A histidine, the only one in its chain, sits partway along a helix of the target, a TPR repeat-containing protein from Methanomicrobiales. The sequence used here may be just one domain of that protein.

Target sequence: MGRSRKKSDDWLNEAVTLLENGDYSGALSILNKSLELNPMSADAWNNKGFVLDELGRSEEALQCYDQVLKLRPDDAGAWNSRGLALCALDRFEEALQCYDQVLELRPDDADAWNNMGAVLDELDRFEEALQCYDRVLKLDPDDMAAWHNKSVTLDKLGRSEEAARCYSRALELCAAGKLDYRQG

The binder was a nanobody of 123 residues, with three variable loops, CDR1, CDR2 and CDR3, carried on a framework. Its residues are numbered sequentially along the chain, not by an antibody scheme.

Starting design: QVQLQESGGGLVQAGGSLRLSCAASERTDNIVVTGWFRQAPGREREFLAQIEGRGQSPYYAESVKDRTTISRDNAKNTVYLEMNNLNADDTGIYFCAALIKPRRRLSRVEGYWGQGTQVTVSS

Modelled complex:
Amino acid sequence: MGRSRKKSDDWLNEAVTLLENGDYSGALSILNKSLELNPMSADAWNNKGFVLDELGRSEEALQCYDQVLKLRPDDAGAWNSRGLALCALDRFEEALQCYDQVLELRPDDADAWNNMGAVLDELDRFEEALQCYDRVLKLDPDDMAAWHNKSVTLDKLGRSEEAARCYSRALELCAAGKLDYRQG
Amino acid sequence: QVQLQESGGGLVQAGGSLRLSCAASERTDNIVVTGWFRQAPGREREFLAQIEGRGQSPYYAESVKDRTTISRDNAKNTVYLEMNNLNADDTGIYFCAALIKPRRRLSRVEGYWGQGTQVTVSS
């Protein structure tokens, strides 16, 4: 038991190193070995899910995140990752449920509000999507993603003048972060 | 990573016209909006125009809308800014910018700027 966990932890650490070097296939092989020895490692399952997502194997990634959540049901990061995997599979109603869980755990998570809004937009629930983006902008008025996402949804609603102003705001925030131009 | 390259600047006579190009790298399938800005010496940058998606829904700053056209050539992956009836106040460095939505990141938007192209209007 203890020796198997230590060997599993050693392989998990090796997998992280391979991930940092971009060797996703190598990392996956090592993570599978780690999980054979310790199937109760939420970290190993989470890293496997990430690797599978990077390899474009989202259905398998989803199964890994389900294991994380079985071991740690209040892991907001795992709920978020599950939601992203479901979005890659076009399973938007299920993704929405995942972001509901993130927001229950972290009510002021701007990324989760943005993700929920984007999912609602994919489901043609545009007014609800706008409410999500406005929540983000209340938390951070300079959130470039929220301004952009709001503009996309406004366009779909036919509110083109409002959408254009939101697009312009997002572009201006991009410019402010990248360009402080003064003529010499 | 997206690269934006402006071209078409240079010396223009007052009353003349300019046509600037903003060419994007092949990794621009997910461009959401492209805009044009300019910066005159000693002044803050100024929004001029933007165009959404694949070339629909142009939008212009009020100060230039009567003499400015923004358009997109999807085959060349290029956005154009045309401006007529130029005067000395139009002198400056013109920049294009684009917002791009990565496929893997639902809420993430990335912003990119070109290096700029100088436009000088002479009397």

Every structure and outcome described here was computed, and none was measured. Each design was made from the best design so far and compared with it. At the outset, the model could not place the nanobody on the target with confidence.

The first design, L106P in CDR3, ranked about the same as the start. Proline restricts a loop's backbone, but the binder's position remained uncertain with either residue, and the mutation was not kept.

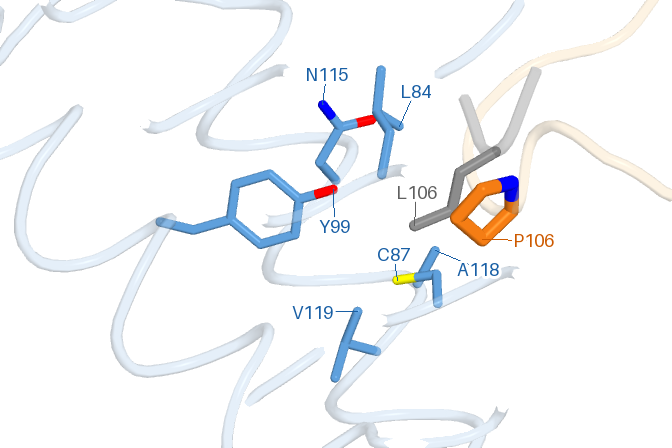
L106P near target Leu84, Cys87 and Ala118, with the old side chain gray, the new one orange and target residues blue, as in all the close-ups. The close-ups each come from a single predicted structure, whose polar contacts are dashed; some don't hold up in repeat predictions, and the text doesn't count them.

R104S, also in CDR3, left computed binding essentially unchanged. It replaced a long, positive side chain with a small, neutral one, but there was still no reliable pose from which to read contacts.

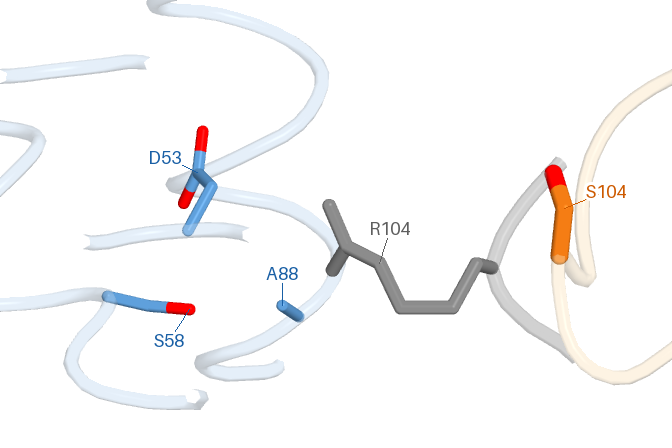
R104S, shown with target Asp53, Ser58 and Ala88.

G35A/Y59R/Y112K was disfavored by the calculation. It added a methyl group in CDR1 and exchanged aromatic rings for positive charges in CDR2 and CDR3. With no dependable pose, the loss could not be traced to a contact or to one mutation.

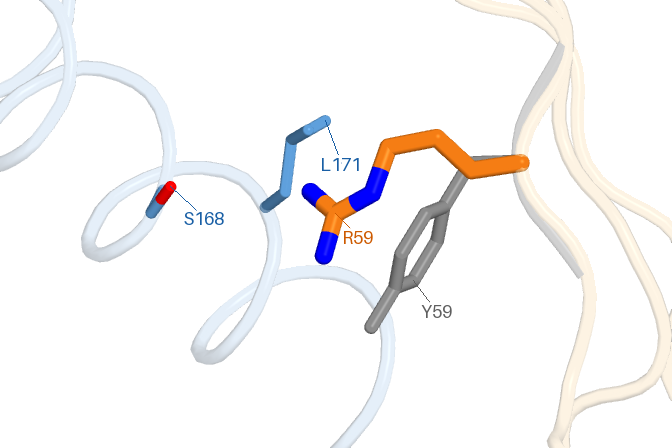
Y59R near target Ser168 and Leu171, with the old binder laid onto the new pose.

G111Y ranked worse than the start. A large ring in place of glycine may have limited the shapes open to CDR3, although the binder's placement was too uncertain to check this.

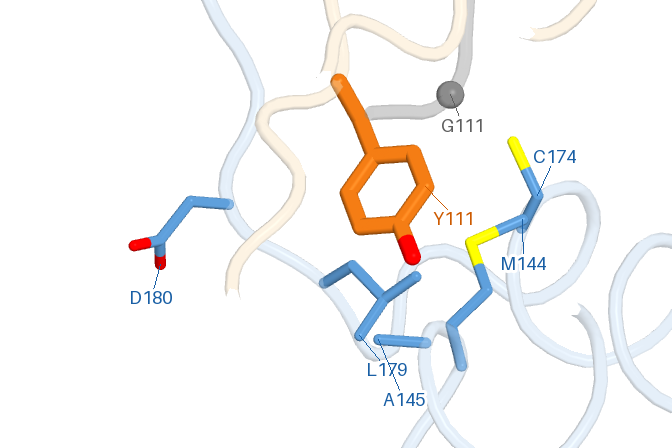
G111Y, shown with target Met144, Ala145 and Cys174.

V109P was predicted to strengthen binding greatly. The nanobody now had a defined pose, in which its Pro109 lay against target Met144, Ala145 and the histidine, His148. Proline offers a compact nonpolar surface while fixing the backbone, so it plausibly held CDR3 in a shape that fitted this helix. This became the best design so far.

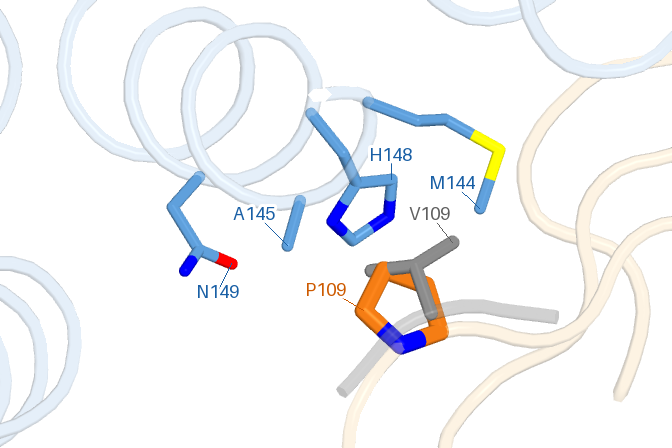
V109P beside target Met144, Ala145, His148 and Asn149.

With Y59H, in CDR2, computed binding went down. Binder Tyr59 had rested on target Ala164, Arg165 and Ser168, whereas histidine reached only Ala164. The smaller, more polar ring probably covered this helix less well, and a new contact between binder Val32 and target His148 did not compensate. Tyrosine stayed.

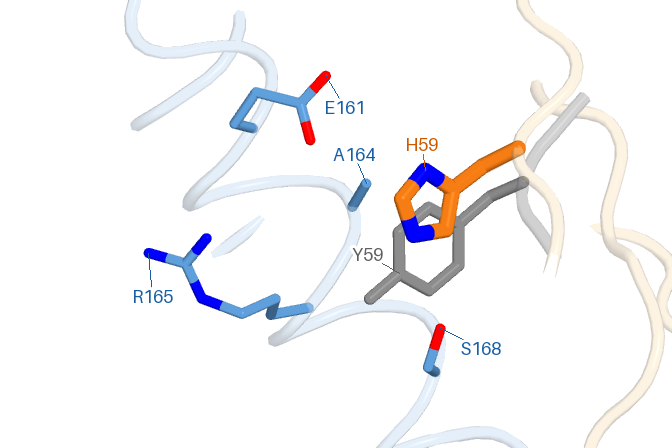
Y59H beside target Ala164, Arg165 and Ser168.

V32T, in CDR1, was strongly favored by the calculation. Valine had packed against target Tyr167, while threonine lay against His148 and hydrogen-bonded to it. Threonine is about the size of valine but has a hydroxyl in place of a methyl, which suits a histidine ring able to donate or accept a hydrogen bond.

The pose also shifted. Binder Ser107 gained contact with target Asn114 and a hydrogen bond to Asn115, and binder Leu106 left target Leu84 and met Glu122. Binder Arg105 lost its salt bridge to target Asp90 and its packing on Phe92. The gain may therefore have reflected the whole rearrangement as well as the bond to His148. V32T was carried forward alongside V109P.

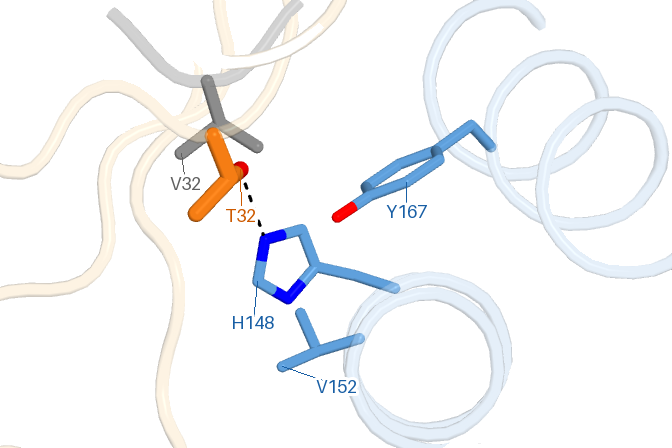
V32T among target His148, Val152 and Tyr167.

L99R/K101Y/R108F, all in CDR3, ranked far worse, and the pose became uncertain again. Binder Leu99 had nestled among target Met144, His148, Ala170, Leu171 and Cys174, a largely nonpolar patch ill suited to arginine's charge. Binder Lys101 had only grazed His148, but Arg108 had formed a salt bridge with target Asp111 that phenylalanine could not make. Any of these mutations could have contributed.

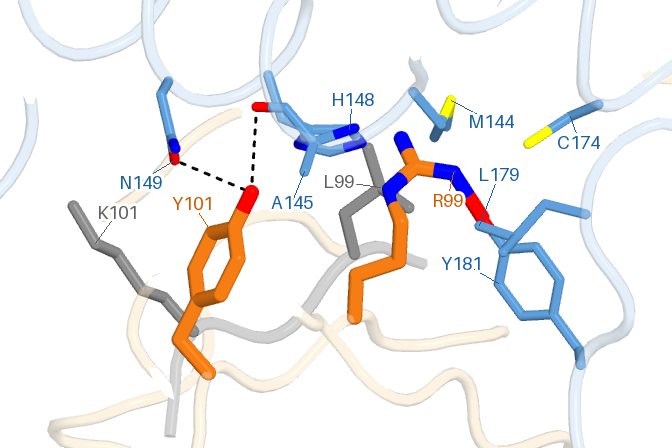
L99R and K101Y, shown with target Met144, His148 and Cys174.

L99N/R104Q/P109L was predicted to weaken binding sharply, and it too left the binder without a reliable placement. Asparagine replaced the leucine at the nonpolar patch, glutamine removed the charge behind binder Arg104's salt bridge to target Glu54, and leucine displaced the proline on target Ala145 and His148. Both designs that made position 99 polar fared badly, which suggested a need for a hydrophobic residue, though neither tested it alone.

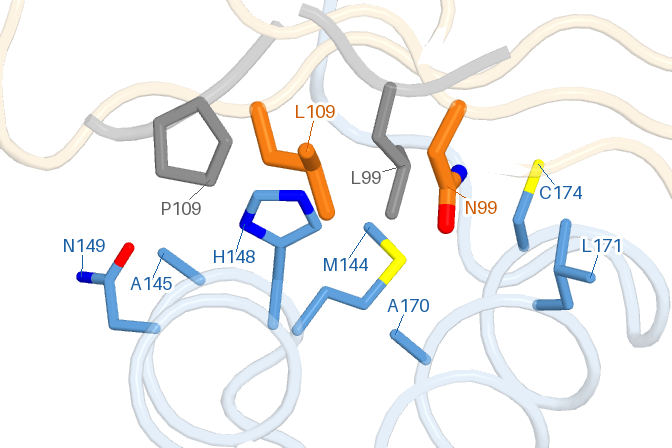
L99N and P109L, shown with target Ala145, His148, Leu171 and Cys174.

Computed binding went up with R105N/S107G/R108Q in CDR3. Binder Arg105 had lacked a steady partner, whereas asparagine packed on target Leu84. Gly107 gave up serine's contacts with target Asn114 and Asn115 but kept the backbone hydrogen bond to Asn149. Gln108 traded arginine's salt bridge with target Asp111 for packing on that residue and hydrogen bonds to its backbone and to Asn115. Binder Lys101 also gained a salt bridge to target Glu122.

Glutamine's amide both donates and accepts hydrogen bonds, which may have suited this polar stretch, but the credit belonged to the mutations as a group. All were retained in the new best design so far.

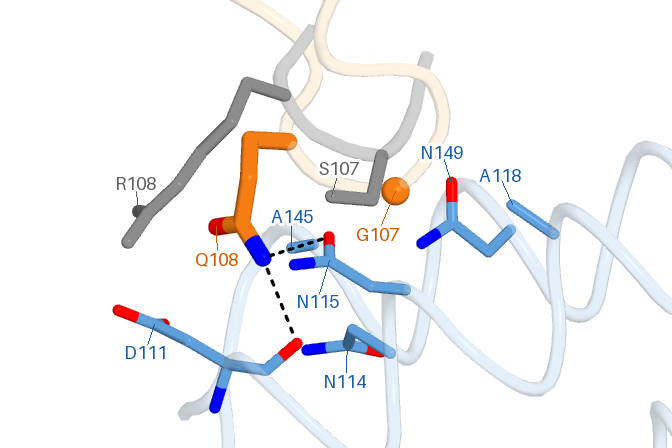
S107G and R108Q beside target Asp111, Asn114, Asn115 and Asn149.

L106P, tried again on this background, made no real difference to the ranking. Leucine had touched target Cys87 and Glu122, while the shorter proline touched Ala118. Binder Arg104 gained a hydrogen bond to the backbone of target Asp53, and Pro109 gained packing on Met144. The gains and losses apparently balanced, and leucine was kept.

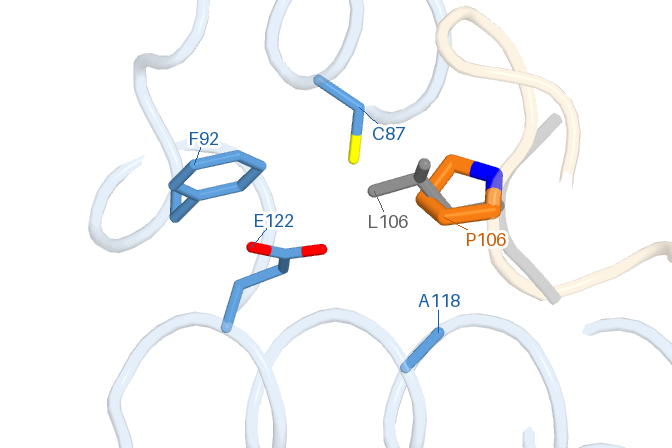
L106P near target Cys87, Ala118 and Glu122.

E52I/G55S/L106P was neither favored nor disfavored by the calculation. In CDR2, isoleucine preserved Glu52's packing on target Tyr167 while removing a negative charge close to target Asp155. Ser55 brushed Asp155, where glycine had made no lasting contact, and binder Arg54 formed a salt bridge to it. Pro106 again moved to target Ala118. Relieving the repulsion looked helpful, but the contacts did not explain why no benefit followed. The design was set aside.

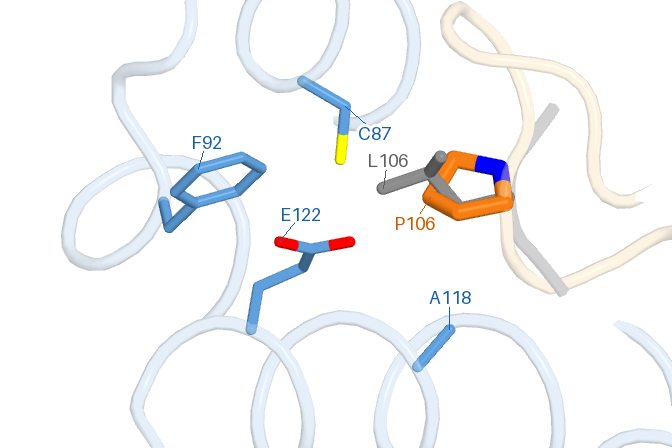
L106P in this combination, with target Cys87, Phe92, Ala118 and Glu122.

For E52W/G107N/P109Y, computed binding fell steeply. Binder Trp52 spread beyond target Tyr167 onto Ser151, Val152 and Asp155. Asn107 hydrogen-bonded to the backbone of target Asp111, replacing glycine's backbone bond to Asn149. Tyr109 covered proline's site, extended to Met144 and hydrogen-bonded to Asn149.

The pose shifted, however. Despite some other new contacts, binder Thr32 came off target Tyr167, Val33 off Leu171, and Phe37 off Glu172. The bulkier side chains probably gained their local contacts at the expense of the wider fit, though none could be blamed individually.

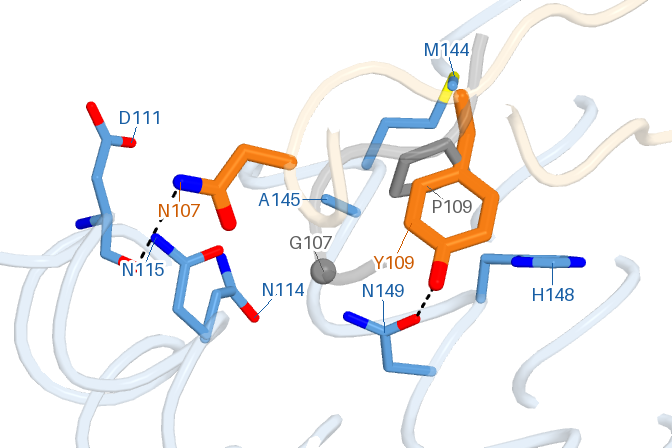
P109Y and G107N near target Asp111, Asn114, His148 and Asn149.

R104K ranked level with the best design so far. Arginine had packed on target Asp53 and formed a salt bridge with it, while lysine kept the packing and hydrogen-bonded to its backbone. Either long, positive side chain seemed acceptable beside this acidic residue, and arginine remained.

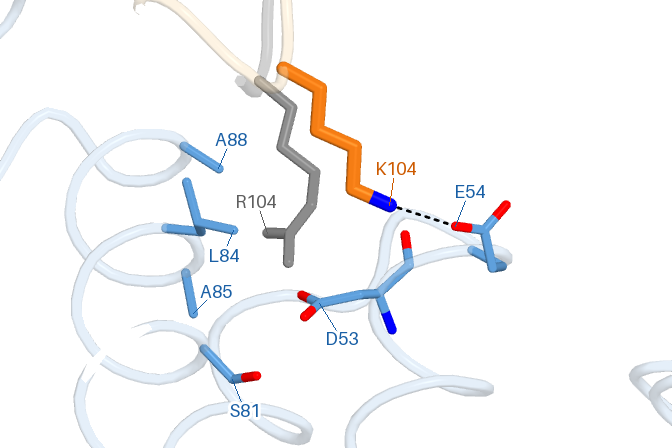
R104K near target Asp53, Glu54 and Ala88.

G55S on its own left predicted binding about where it was. Neither residue at this CDR2 position made steady contact with the target, and binder Tyr59's loss of contact with target Ser168 had no evident cost. Glycine was retained.

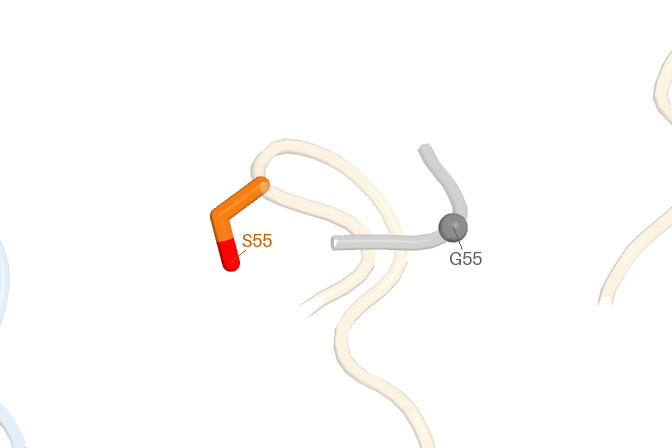
G55S, with the old binder laid onto the new pose and no target residue close enough to draw.

S57T, also in CDR2, had no appreciable effect on computed binding and was not adopted. Neither serine nor threonine engaged the target consistently, so the extra methyl had little to offer. Binder Asn105 lost its packing on target Leu84, suggesting that this contact mattered little.

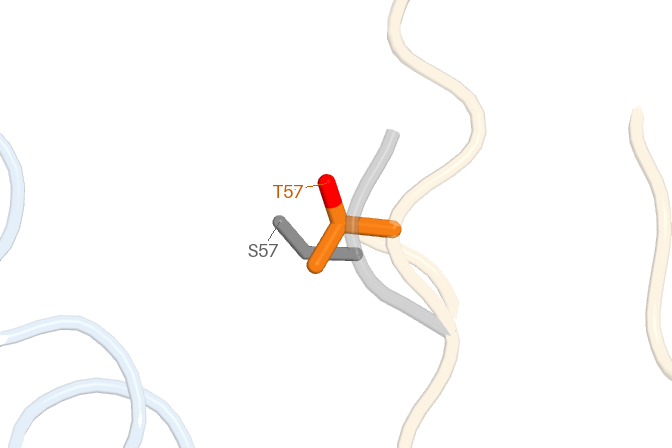
S57T, with no target residue close enough to draw.

The best design overall carried V32T/R105N/S107G/R108Q/V109P. It ranked far better than the start, and its interface was predicted with confidence.

Final design: QVQLQESGGGLVQAGGSLRLSCAASERTDNITVTGWFRQAPGREREFLAQIEGRGQSPYYAESVKDRTTISRDNAKNTVYLEMNNLNADDTGIYFCAALIKPRRNLGQPEGYWGQGTQVTVSS

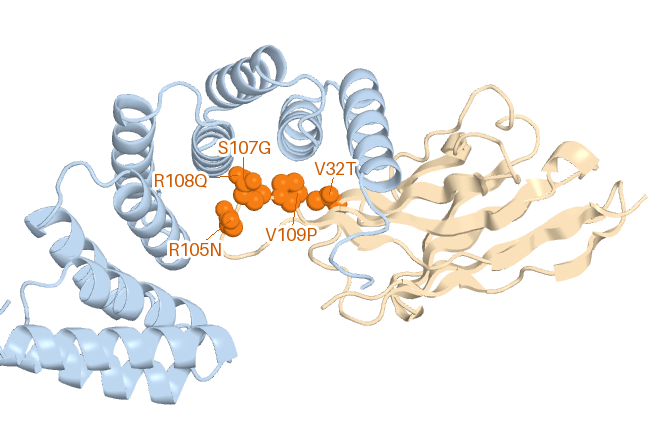
The whole final complex, with the target pale blue, the binder pale orange and the side chains that differ from the start as orange spheres.

For this target, the predictions favor a close fit around His148. The clearest evidence supports a compact, rigid proline at binder position 109 and a small hydrogen-bonding threonine at 32. They also favor tyrosine over histidine at 59, against target Ala164 and Ser168. In the final model, binder Leu99, Val33 and Phe37 covered the nonpolar surface around target Leu171, with framework Arg45 and Phe95 meeting Ala175, so hydrophobic coverage there appears worth preserving.

On the polar side, the predictions favor Gly107 and Gln108, introduced together with Asn105, which made hydrogen bonds to target Asn149, Asn115 and Asp111. Positive side chains at binder positions 101 and 104 complemented target Glu122 and Asp53, while positions 55, 57 and 106 tolerated the substitutions tried. The predictions argue against a charged or polar residue at 99 and against added bulk at 52, 107 and 109, although those warnings rest on combined mutations.